Scientist: A methionine on a loop, flanked by acidic residues, marks this site on the CDI immunity protein domain-containing protein from Gilliamella.

The target is: MSNKIEWLSKVEKYIIENGGVDLYYLLETMYNEEKMNFLQFIYDASRGIGCDVHEGLGYALDQDYDSPDDFKNVDFYVGEMDSSELTPQHFVELMQVISDSYIDAHPKDKASIEHYMSKLRERYS

The starting 76-residue minibinder is: GLTERELRRILFRIQFLKRVTRAALRANADPEGSRMPFFPDDIGGPAFEEYLRNPEFLRAFLEQLKEEEAEVEAAL

Structure prediction before any mutation:
Amino acid sequence: MSNKIEWLSKVEKYIIENGGVDLYYLLETMYNEEKMNFLQFIYDASRGIGCDVHEGLGYALDQDYDSPDDFKNVDFYVGEMDSSELTPQHFVELMQVISDSYIDAHPKDKASIEHYMSKLRERYS
Amino acid sequence: GLTERELRRILFRIQFLKRVTRAALRANADPEGSRMPFFPDDIGGPAFEEYLRNPEFLRAFLEQLKEEEAEVEAAL
Repeated sequence: MSNKIEWLSKVEKYIIENGGVDLYYLLETMYNEEKMNFLQFIYDASRGIGCDVHEGLGYALDQDYDSPDDFKNVDFYVGEMDSSELTPQHFVELMQVISDSYIDAHPKDKASIEHYMSKLRERYS
Repeated sequence: GLTERELRRILFRIQFLKRVTRAALRANADPEGSRMPFFPDDIGGPAFEEYLRNPEFLRAFLEQLKEEEAEVEAAL
């Protein structure tokens, strides 16, 4: 059985080398724990909603705060403390790379992913 | 009293629980667009899953978590 999904693995090096190690780890863990639903993941992100895979692995966007105005950067929560953060604009660019690879593997989802990415990009422009 | 490390562990768990409680509230309000989150197995008793579909309970729980958060932050 493959320990990795092909469309995500194709972009692993790029994502990790460009500040996305925790984003990649989060998605990889979602797959390994049978929680992967990329359409839902990017739909939520387009509405400013993050994701918690379990206690000790998650990330937050603006709607996860008591006041959305407190949102400054995309924070990843790994272990008992914050591990890394990305600017919102850098997060959008990494999500575009991942989405392009997902679309290549799931062409029927192209229109939905492109729509959600357009909304995400508008949200954090 | 509790050490700083113990307080930060408690704070981290409270903040996680706030996020998943908000996600549960969203799932009740928009079942087509939102999914019920995975809560830790050690929260609540066996009946806690029934409370996941009770928005009044979830709102009260969220407010309790905010109060506990403020107490922990004040202790740090």

Colleague: Every structure and outcome here comes from a prediction model, with no binding measured. Each step makes substitutions in the template, the best binder so far.

Scientist: Take arginine 9 to phenylalanine, arginine 19 to lysine, phenylalanine 38 to leucine and lysine 66 to arginine. Would that be preferred over the template?

Colleague: No, the template is predicted to bind far better. Its first helix forms salt bridges from Arg9 to target Glu80 and Arg19 to target Asp52. Disturbing those may matter, but the variant has no reliable pose, and no single substitution can be blamed.

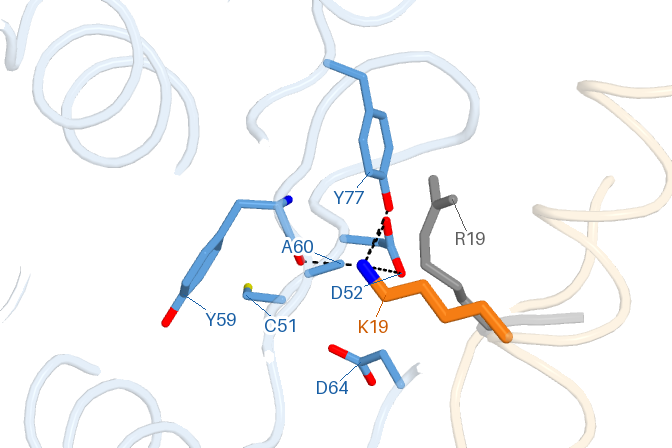
Arginine 19 to lysine near target Asp52 and Tyr77, with the old side chain gray, the new orange and target residues blue. Dashes in these pictures mark polar contacts in a single prediction; the text follows the consensus of the predictions, so the two can differ.

Scientist: Does arginine 13 to tyrosine reduce predicted affinity?

Colleague: Yes, it seems to. Tyrosine still lies against target Glu55 but loses arginine's salt bridge, suggesting that charge matters at this first-helix position.

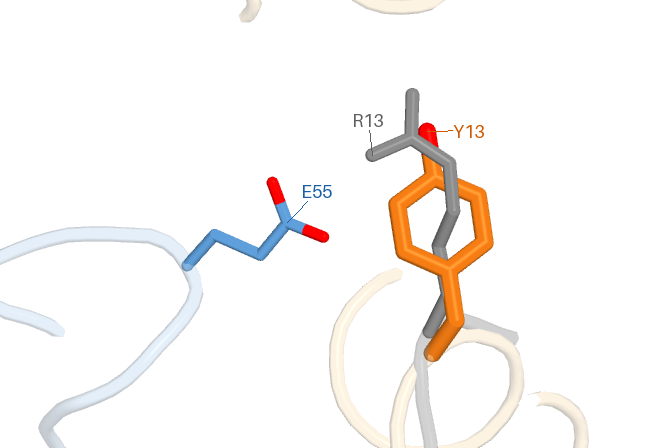
Arginine 13 to tyrosine beside target Glu55.

Scientist: Is phenylalanine 16 to arginine predicted to strengthen or weaken binding?

Colleague: To weaken it greatly. The ring extends from the first helix onto target Asp52, His54 and Glu55. Arginine yields no dependable pose, so nearby acids apparently cannot compensate for lost ring packing.

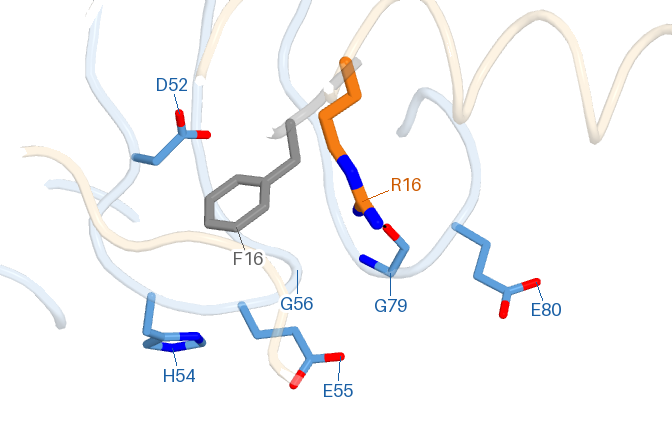
Phenylalanine 16 to arginine near target Asp52, His54 and Glu55.

Scientist: Does arginine 35 to leucine cost us anything?

Colleague: No, predicted binding holds, and the template stays. Either side chain in this binder loop touches target Gln40. Binder Gly33 loses its backbone hydrogen bond to target Arg47 without evident penalty.

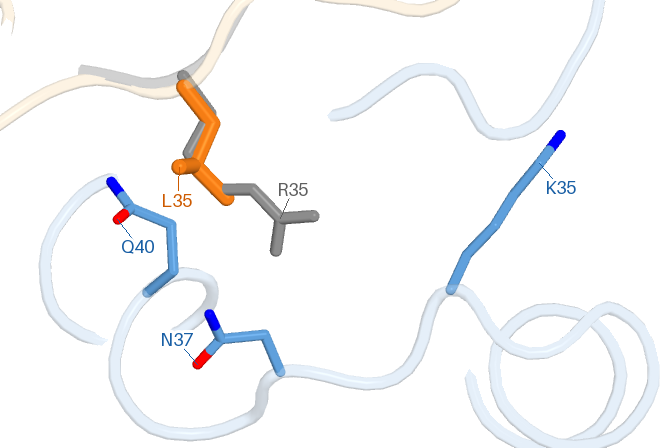
Arginine 35 to leucine near target Asn37 and Gln40.

Scientist: Would phenylalanine 12 to arginine disrupt modelled binding?

Colleague: No, it enhances it, and this becomes the template. Arginine, on the first helix, keeps the ring's packing against target Tyr77, Glu80 and Met81 and adds hydrogen bonds to the backbone of target Gly79, Met81 and Asp82. Its several donors probably suit that loop's carbonyl oxygens.

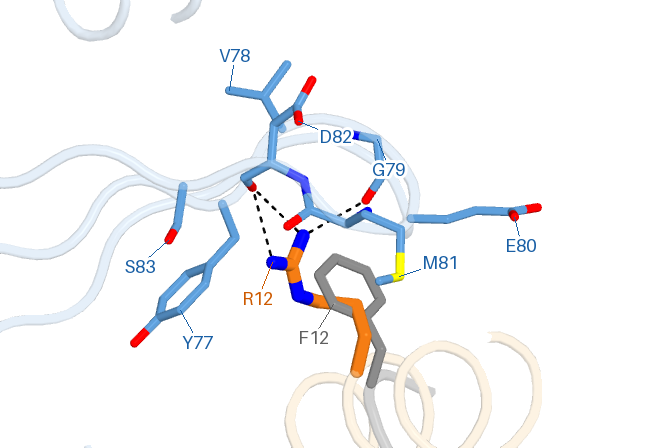
Phenylalanine 12 to arginine beside target Tyr77 through Ser83.

Scientist: Is a variant with arginine 8 to lysine, arginine 12 to lysine, glycine 33 to phenylalanine and lysine 66 to tyrosine worse than the template?

Colleague: Yes, it is predicted to bind worse. Binder Lys12 bonds to the backbone of target Glu80 and Met81 but misses Gly79 and Asp82, perhaps because an amine spans less than arginine's forked tip. Binder position 8 also leaves target Met81, and Arg26 loses its salt bridge to target Asp64. New contacts, Phe33 with target Tyr43 and a Tyr66 hydrogen bond to target Asp66, apparently do not compensate.

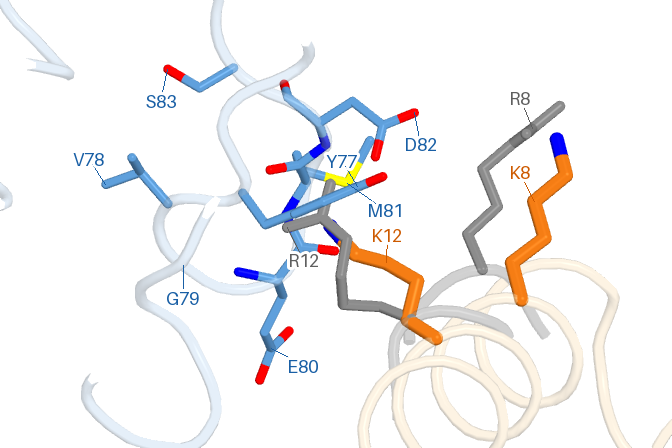
Arginine 12 to lysine and arginine 8 to lysine beside target Tyr77 through Ser83.

Scientist: Would arginine 22 to glutamate be preferred?

Colleague: No, the template's computed binding is far better. From the first helix, Arg22 pairs with target Asp66 and hydrogen-bonds to the backbone of target Asp64. Glutamate probably repels both acids, and the variant cannot be placed with confidence.

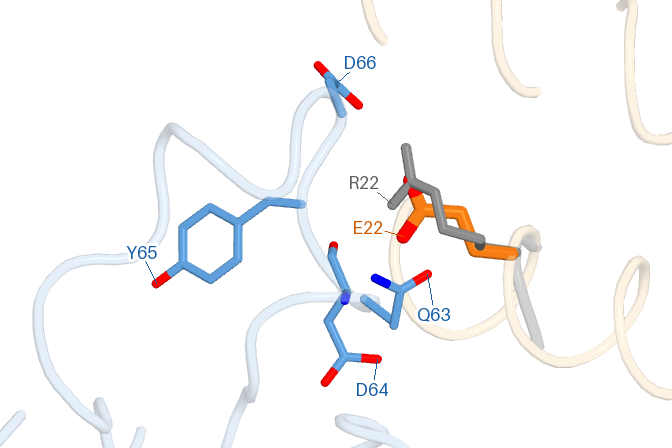
Arginine 22 to glutamate, overlaid on the template's pose, near target Asp64 and Asp66.

Scientist: Does glycine 33 to serine reduce expected affinity?

Colleague: No, it seems steady, so glycine stays. The binder loop trades a backbone hydrogen bond to target Arg47 for one to target Gln40 and gains packing against target Tyr43, apparently an even exchange.

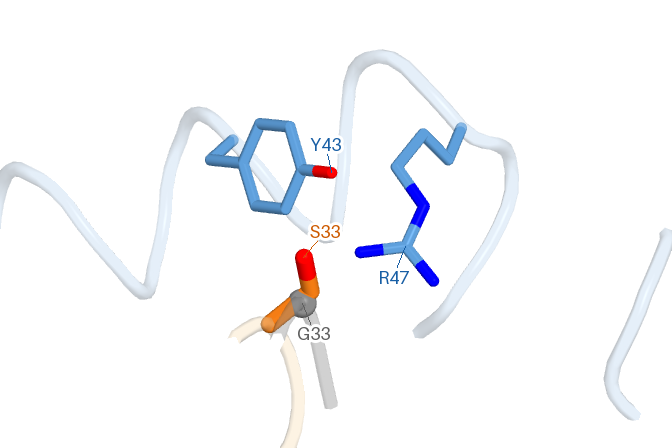
Glycine 33 to serine near target Tyr43 and Arg47.

Scientist: Do arginine 9 to aspartate, arginine 12 to leucine, aspartate 30 to glutamate and phenylalanine 38 to tyrosine strengthen or weaken predicted binding?

Colleague: Together they weaken it sharply. Binder Asp9 only grazes target Glu80, bringing like charge where there was a salt bridge, and Leu12 cannot make arginine's hydrogen bonds. Those seem the likeliest causes, since binder Glu30 keeps the bridge to target Arg47, while Tyr38 shifts from target Lys35 to His54.

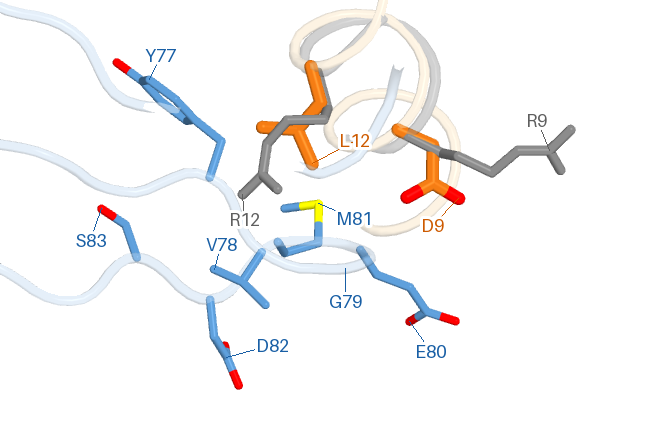
Arginine 12 to leucine and arginine 9 to aspartate beside target Tyr77 through Ser83.

Scientist: Is there a cost to arginine 12 to tyrosine, arginine 13 to phenylalanine, phenylalanine 38 to leucine and glutamate 69 to leucine?

Colleague: Yes, a large predicted loss of binding. This step removes the arginines holding the target's Met81 loop and Glu55, a plausible cause, though there is no trustworthy pose to inspect.

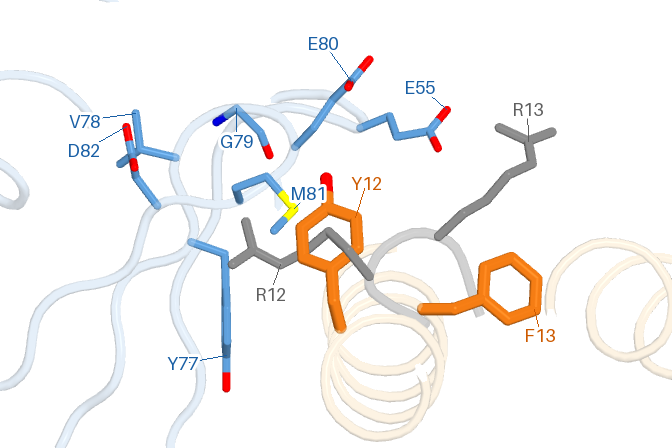
Arginine 12 to tyrosine and arginine 13 to phenylalanine, overlaid on the template's pose, near target Glu55 and Met81.

Scientist: Would phenylalanine 16 to histidine disrupt modelled binding?

Colleague: Yes, severely. Histidine gains a hydrogen bond to target Asp52 but loses the packing against target His54, and binder Arg12 lets go of target Gly79 and Asp82. The larger, nonpolar ring may help seat the whole helix.

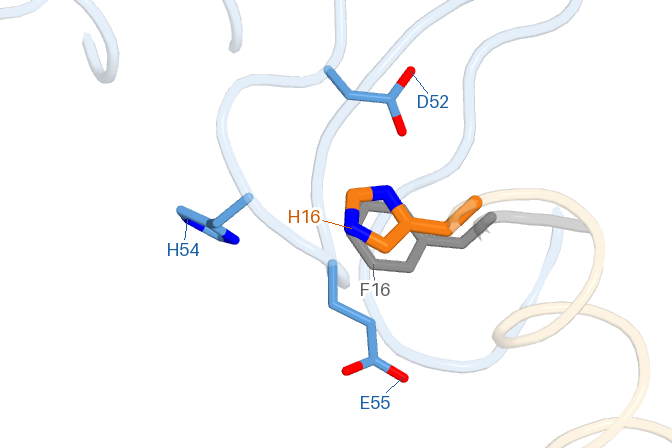
Phenylalanine 16 to histidine near target Asp52, His54 and Glu55.

Scientist: Is the design worse with arginine 12 to asparagine, phenylalanine 16 to leucine, lysine 18 to phenylalanine and arginine 22 to methionine?

Colleague: Yes, far worse in the prediction, with no convincing pose. It gives up Arg12's reach, Phe16's ring and the salt bridges from Lys18 and Arg22 to target Asp66. Any of these could contribute.

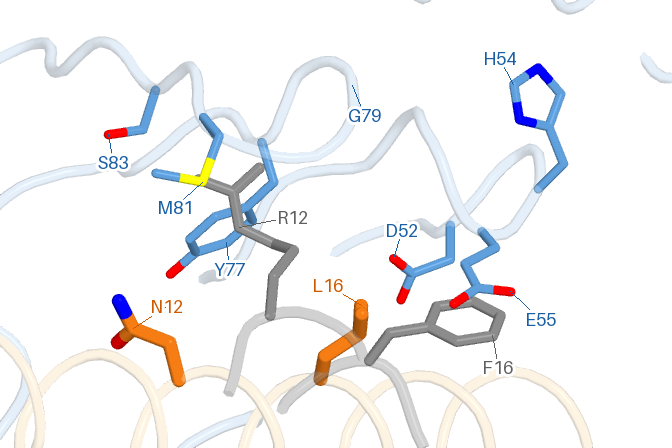
Arginine 12 to asparagine and phenylalanine 16 to leucine, overlaid on the template's pose, near target His54 and Tyr77.

Scientist: With binder Arg12 in place, would phenylalanine 16 to arginine be preferred?

Colleague: No, the template is again expected to bind far better. Without the ring against target Asp52, His54 and Glu55, no reliable pose emerges, so Arg12 seems unable to cover the loss.

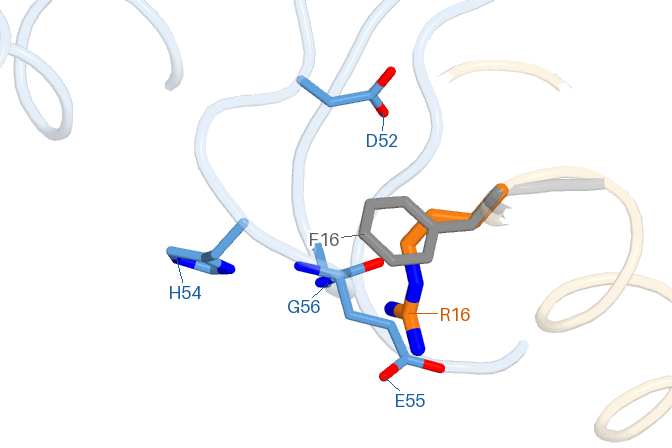
Phenylalanine 16 to arginine, overlaid on the template's pose, near target Asp52, His54 and Glu55.

Scientist: Do arginine 12 to phenylalanine, alanine 29 to glutamate, phenylalanine 38 to proline and glutamate 50 to phenylalanine reduce predicted affinity?

Colleague: Yes, it seems to fall. Binder Phe12 rests on the target's Met81 loop without arginine's hydrogen bonds, and Pro38 gives up the contact with target Lys35. Binder positions 29 and 50 make no lasting contact either way.

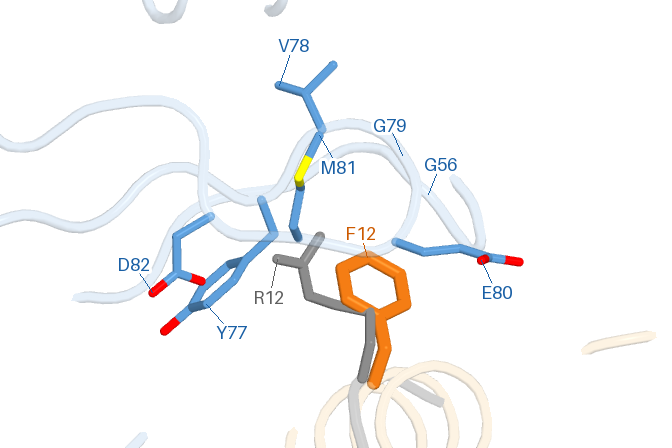
Arginine 12 to phenylalanine near target Gly56 and Tyr77 through Asp82.

Scientist: Do isoleucine 10 to arginine, arginine 12 to phenylalanine, aspartate 42 to glutamate and asparagine 54 to aspartate strengthen or weaken computed binding?

Colleague: They are predicted to weaken it. Binder positions 10 and 54 stay off the interface, position 42 remains an acid near target Glu55, and Lys66 slips off target Asp66. Losing Arg12's hydrogen bonds, as in the previous step, is the likeliest cause.

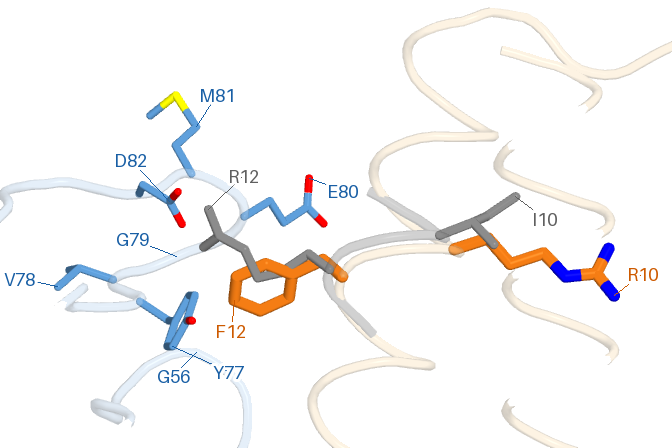
Arginine 12 to phenylalanine and isoleucine 10 to arginine, with target Gly56 and Tyr77 through Asp82.

Scientist: Do arginine 8 to leucine, asparagine 28 to valine, glycine 33 to asparagine and arginine 35 to isoleucine cost us anything?

Colleague: No, predicted binding improves, and all four enter the template. Binder Leu8 takes over the contact with target Met81, a reasonable nonpolar match, while Val28 has no steady partner. Asn33 switches from target Arg47 to Gln40 and Tyr43, as serine does without benefit, and Ile35 touches target Gln40 without arginine's hydrogen bond. Binder Asp42 no longer lies near target Glu55, but Arg26 loses its bridge to target Asp64. No substitution can take sole credit.

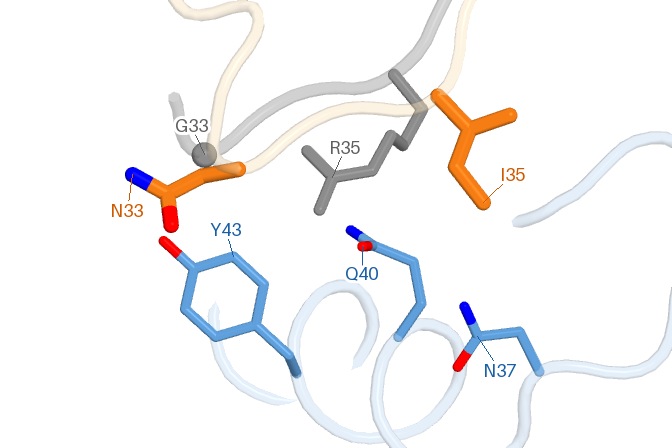
Glycine 33 to asparagine and arginine 35 to isoleucine near target Asn37, Gln40 and Tyr43.

Scientist: Would arginine 13 to phenylalanine, lysine 18 to leucine, phenylalanine 38 to methionine and lysine 66 to isoleucine disrupt modelled binding?

Colleague: Yes, badly, leaving the pose uncertain. Binder Arg13 pairs with target Glu55, while Lys18 and Lys66 meet target Asp66. Nonpolar replacements probably leave those acids poorly partnered.

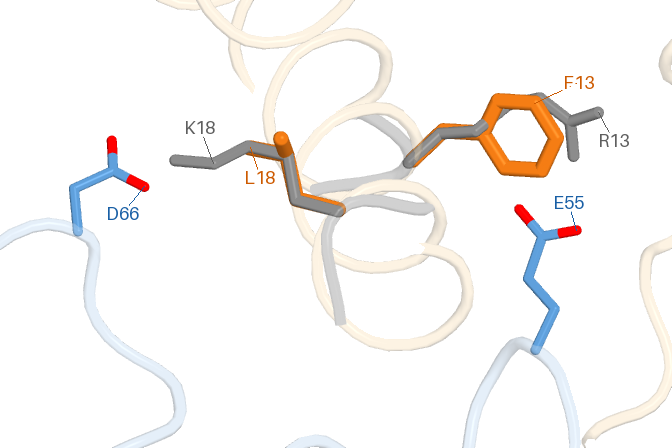
Arginine 13 to phenylalanine and lysine 18 to leucine, overlaid on the template's pose, near target Glu55 and Asp66.

Scientist: Is the design worse with phenylalanine 38 to glutamate, isoleucine 43 to valine, leucine 52 to lysine and glutamate 69 to tyrosine?

Colleague: No, it is predicted to bind better and becomes the template. Removing Glu69 from the binder's third helix may relieve repulsion with target Asp66. However, none of the new residues steadily touches the target, and binder Arg19 loses its packing against target Asp52, so contacts explain little here.

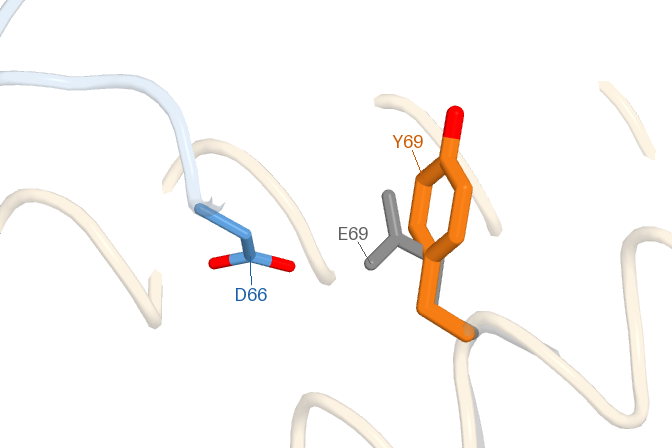
Glutamate 69 to tyrosine, with target Asp66.

Scientist: Which design is best overall?

Colleague: That one, predicted to bind far better than the start. It combines Arg12, the set of Leu8, Val28, Asn33 and Ile35, and the set of Glu38, Val43, Lys52 and Tyr69.

Its sequence is: GLTERELLRILRRIQFLKRVTRAALRAVADPENSIMPEFPDDVGGPAFEEYKRNPEFLRAFLEQLKEEYAEVEAAL

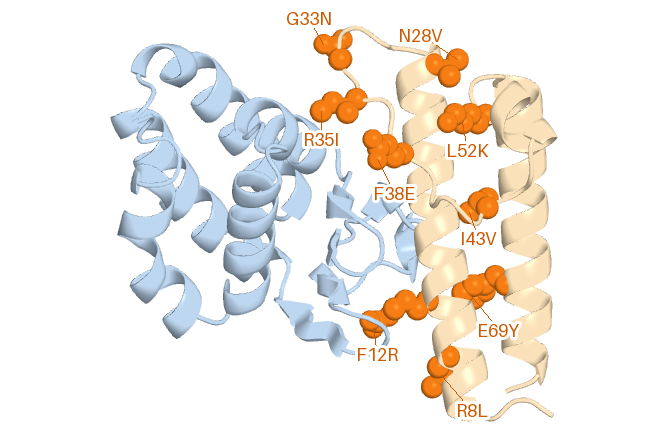
The final complex, target pale blue and binder pale orange, with side chains that differ from the start as orange spheres.

Scientist: So what does this target want from a binder?

Colleague: The predictions favor a positively charged first helix along the target's acids: Arg13 for target Glu55 and Arg22 for target Asp64 and Asp66. Binder Arg9, Lys18 and Arg19 pair with target Glu80, Asp66 and Asp52, though their support comes only from combined substitutions. Binder position 12 does best with arginine, bonding to the backbone of the target's Met81 loop, and position 16 with phenylalanine against target His54. Binder loop positions 33 and 35 are more tolerant. The predictions argue against facing acids with acids, trading salt bridges for nonpolar contacts, or replacing Phe16 with a polar residue just because its neighbours on the target are charged.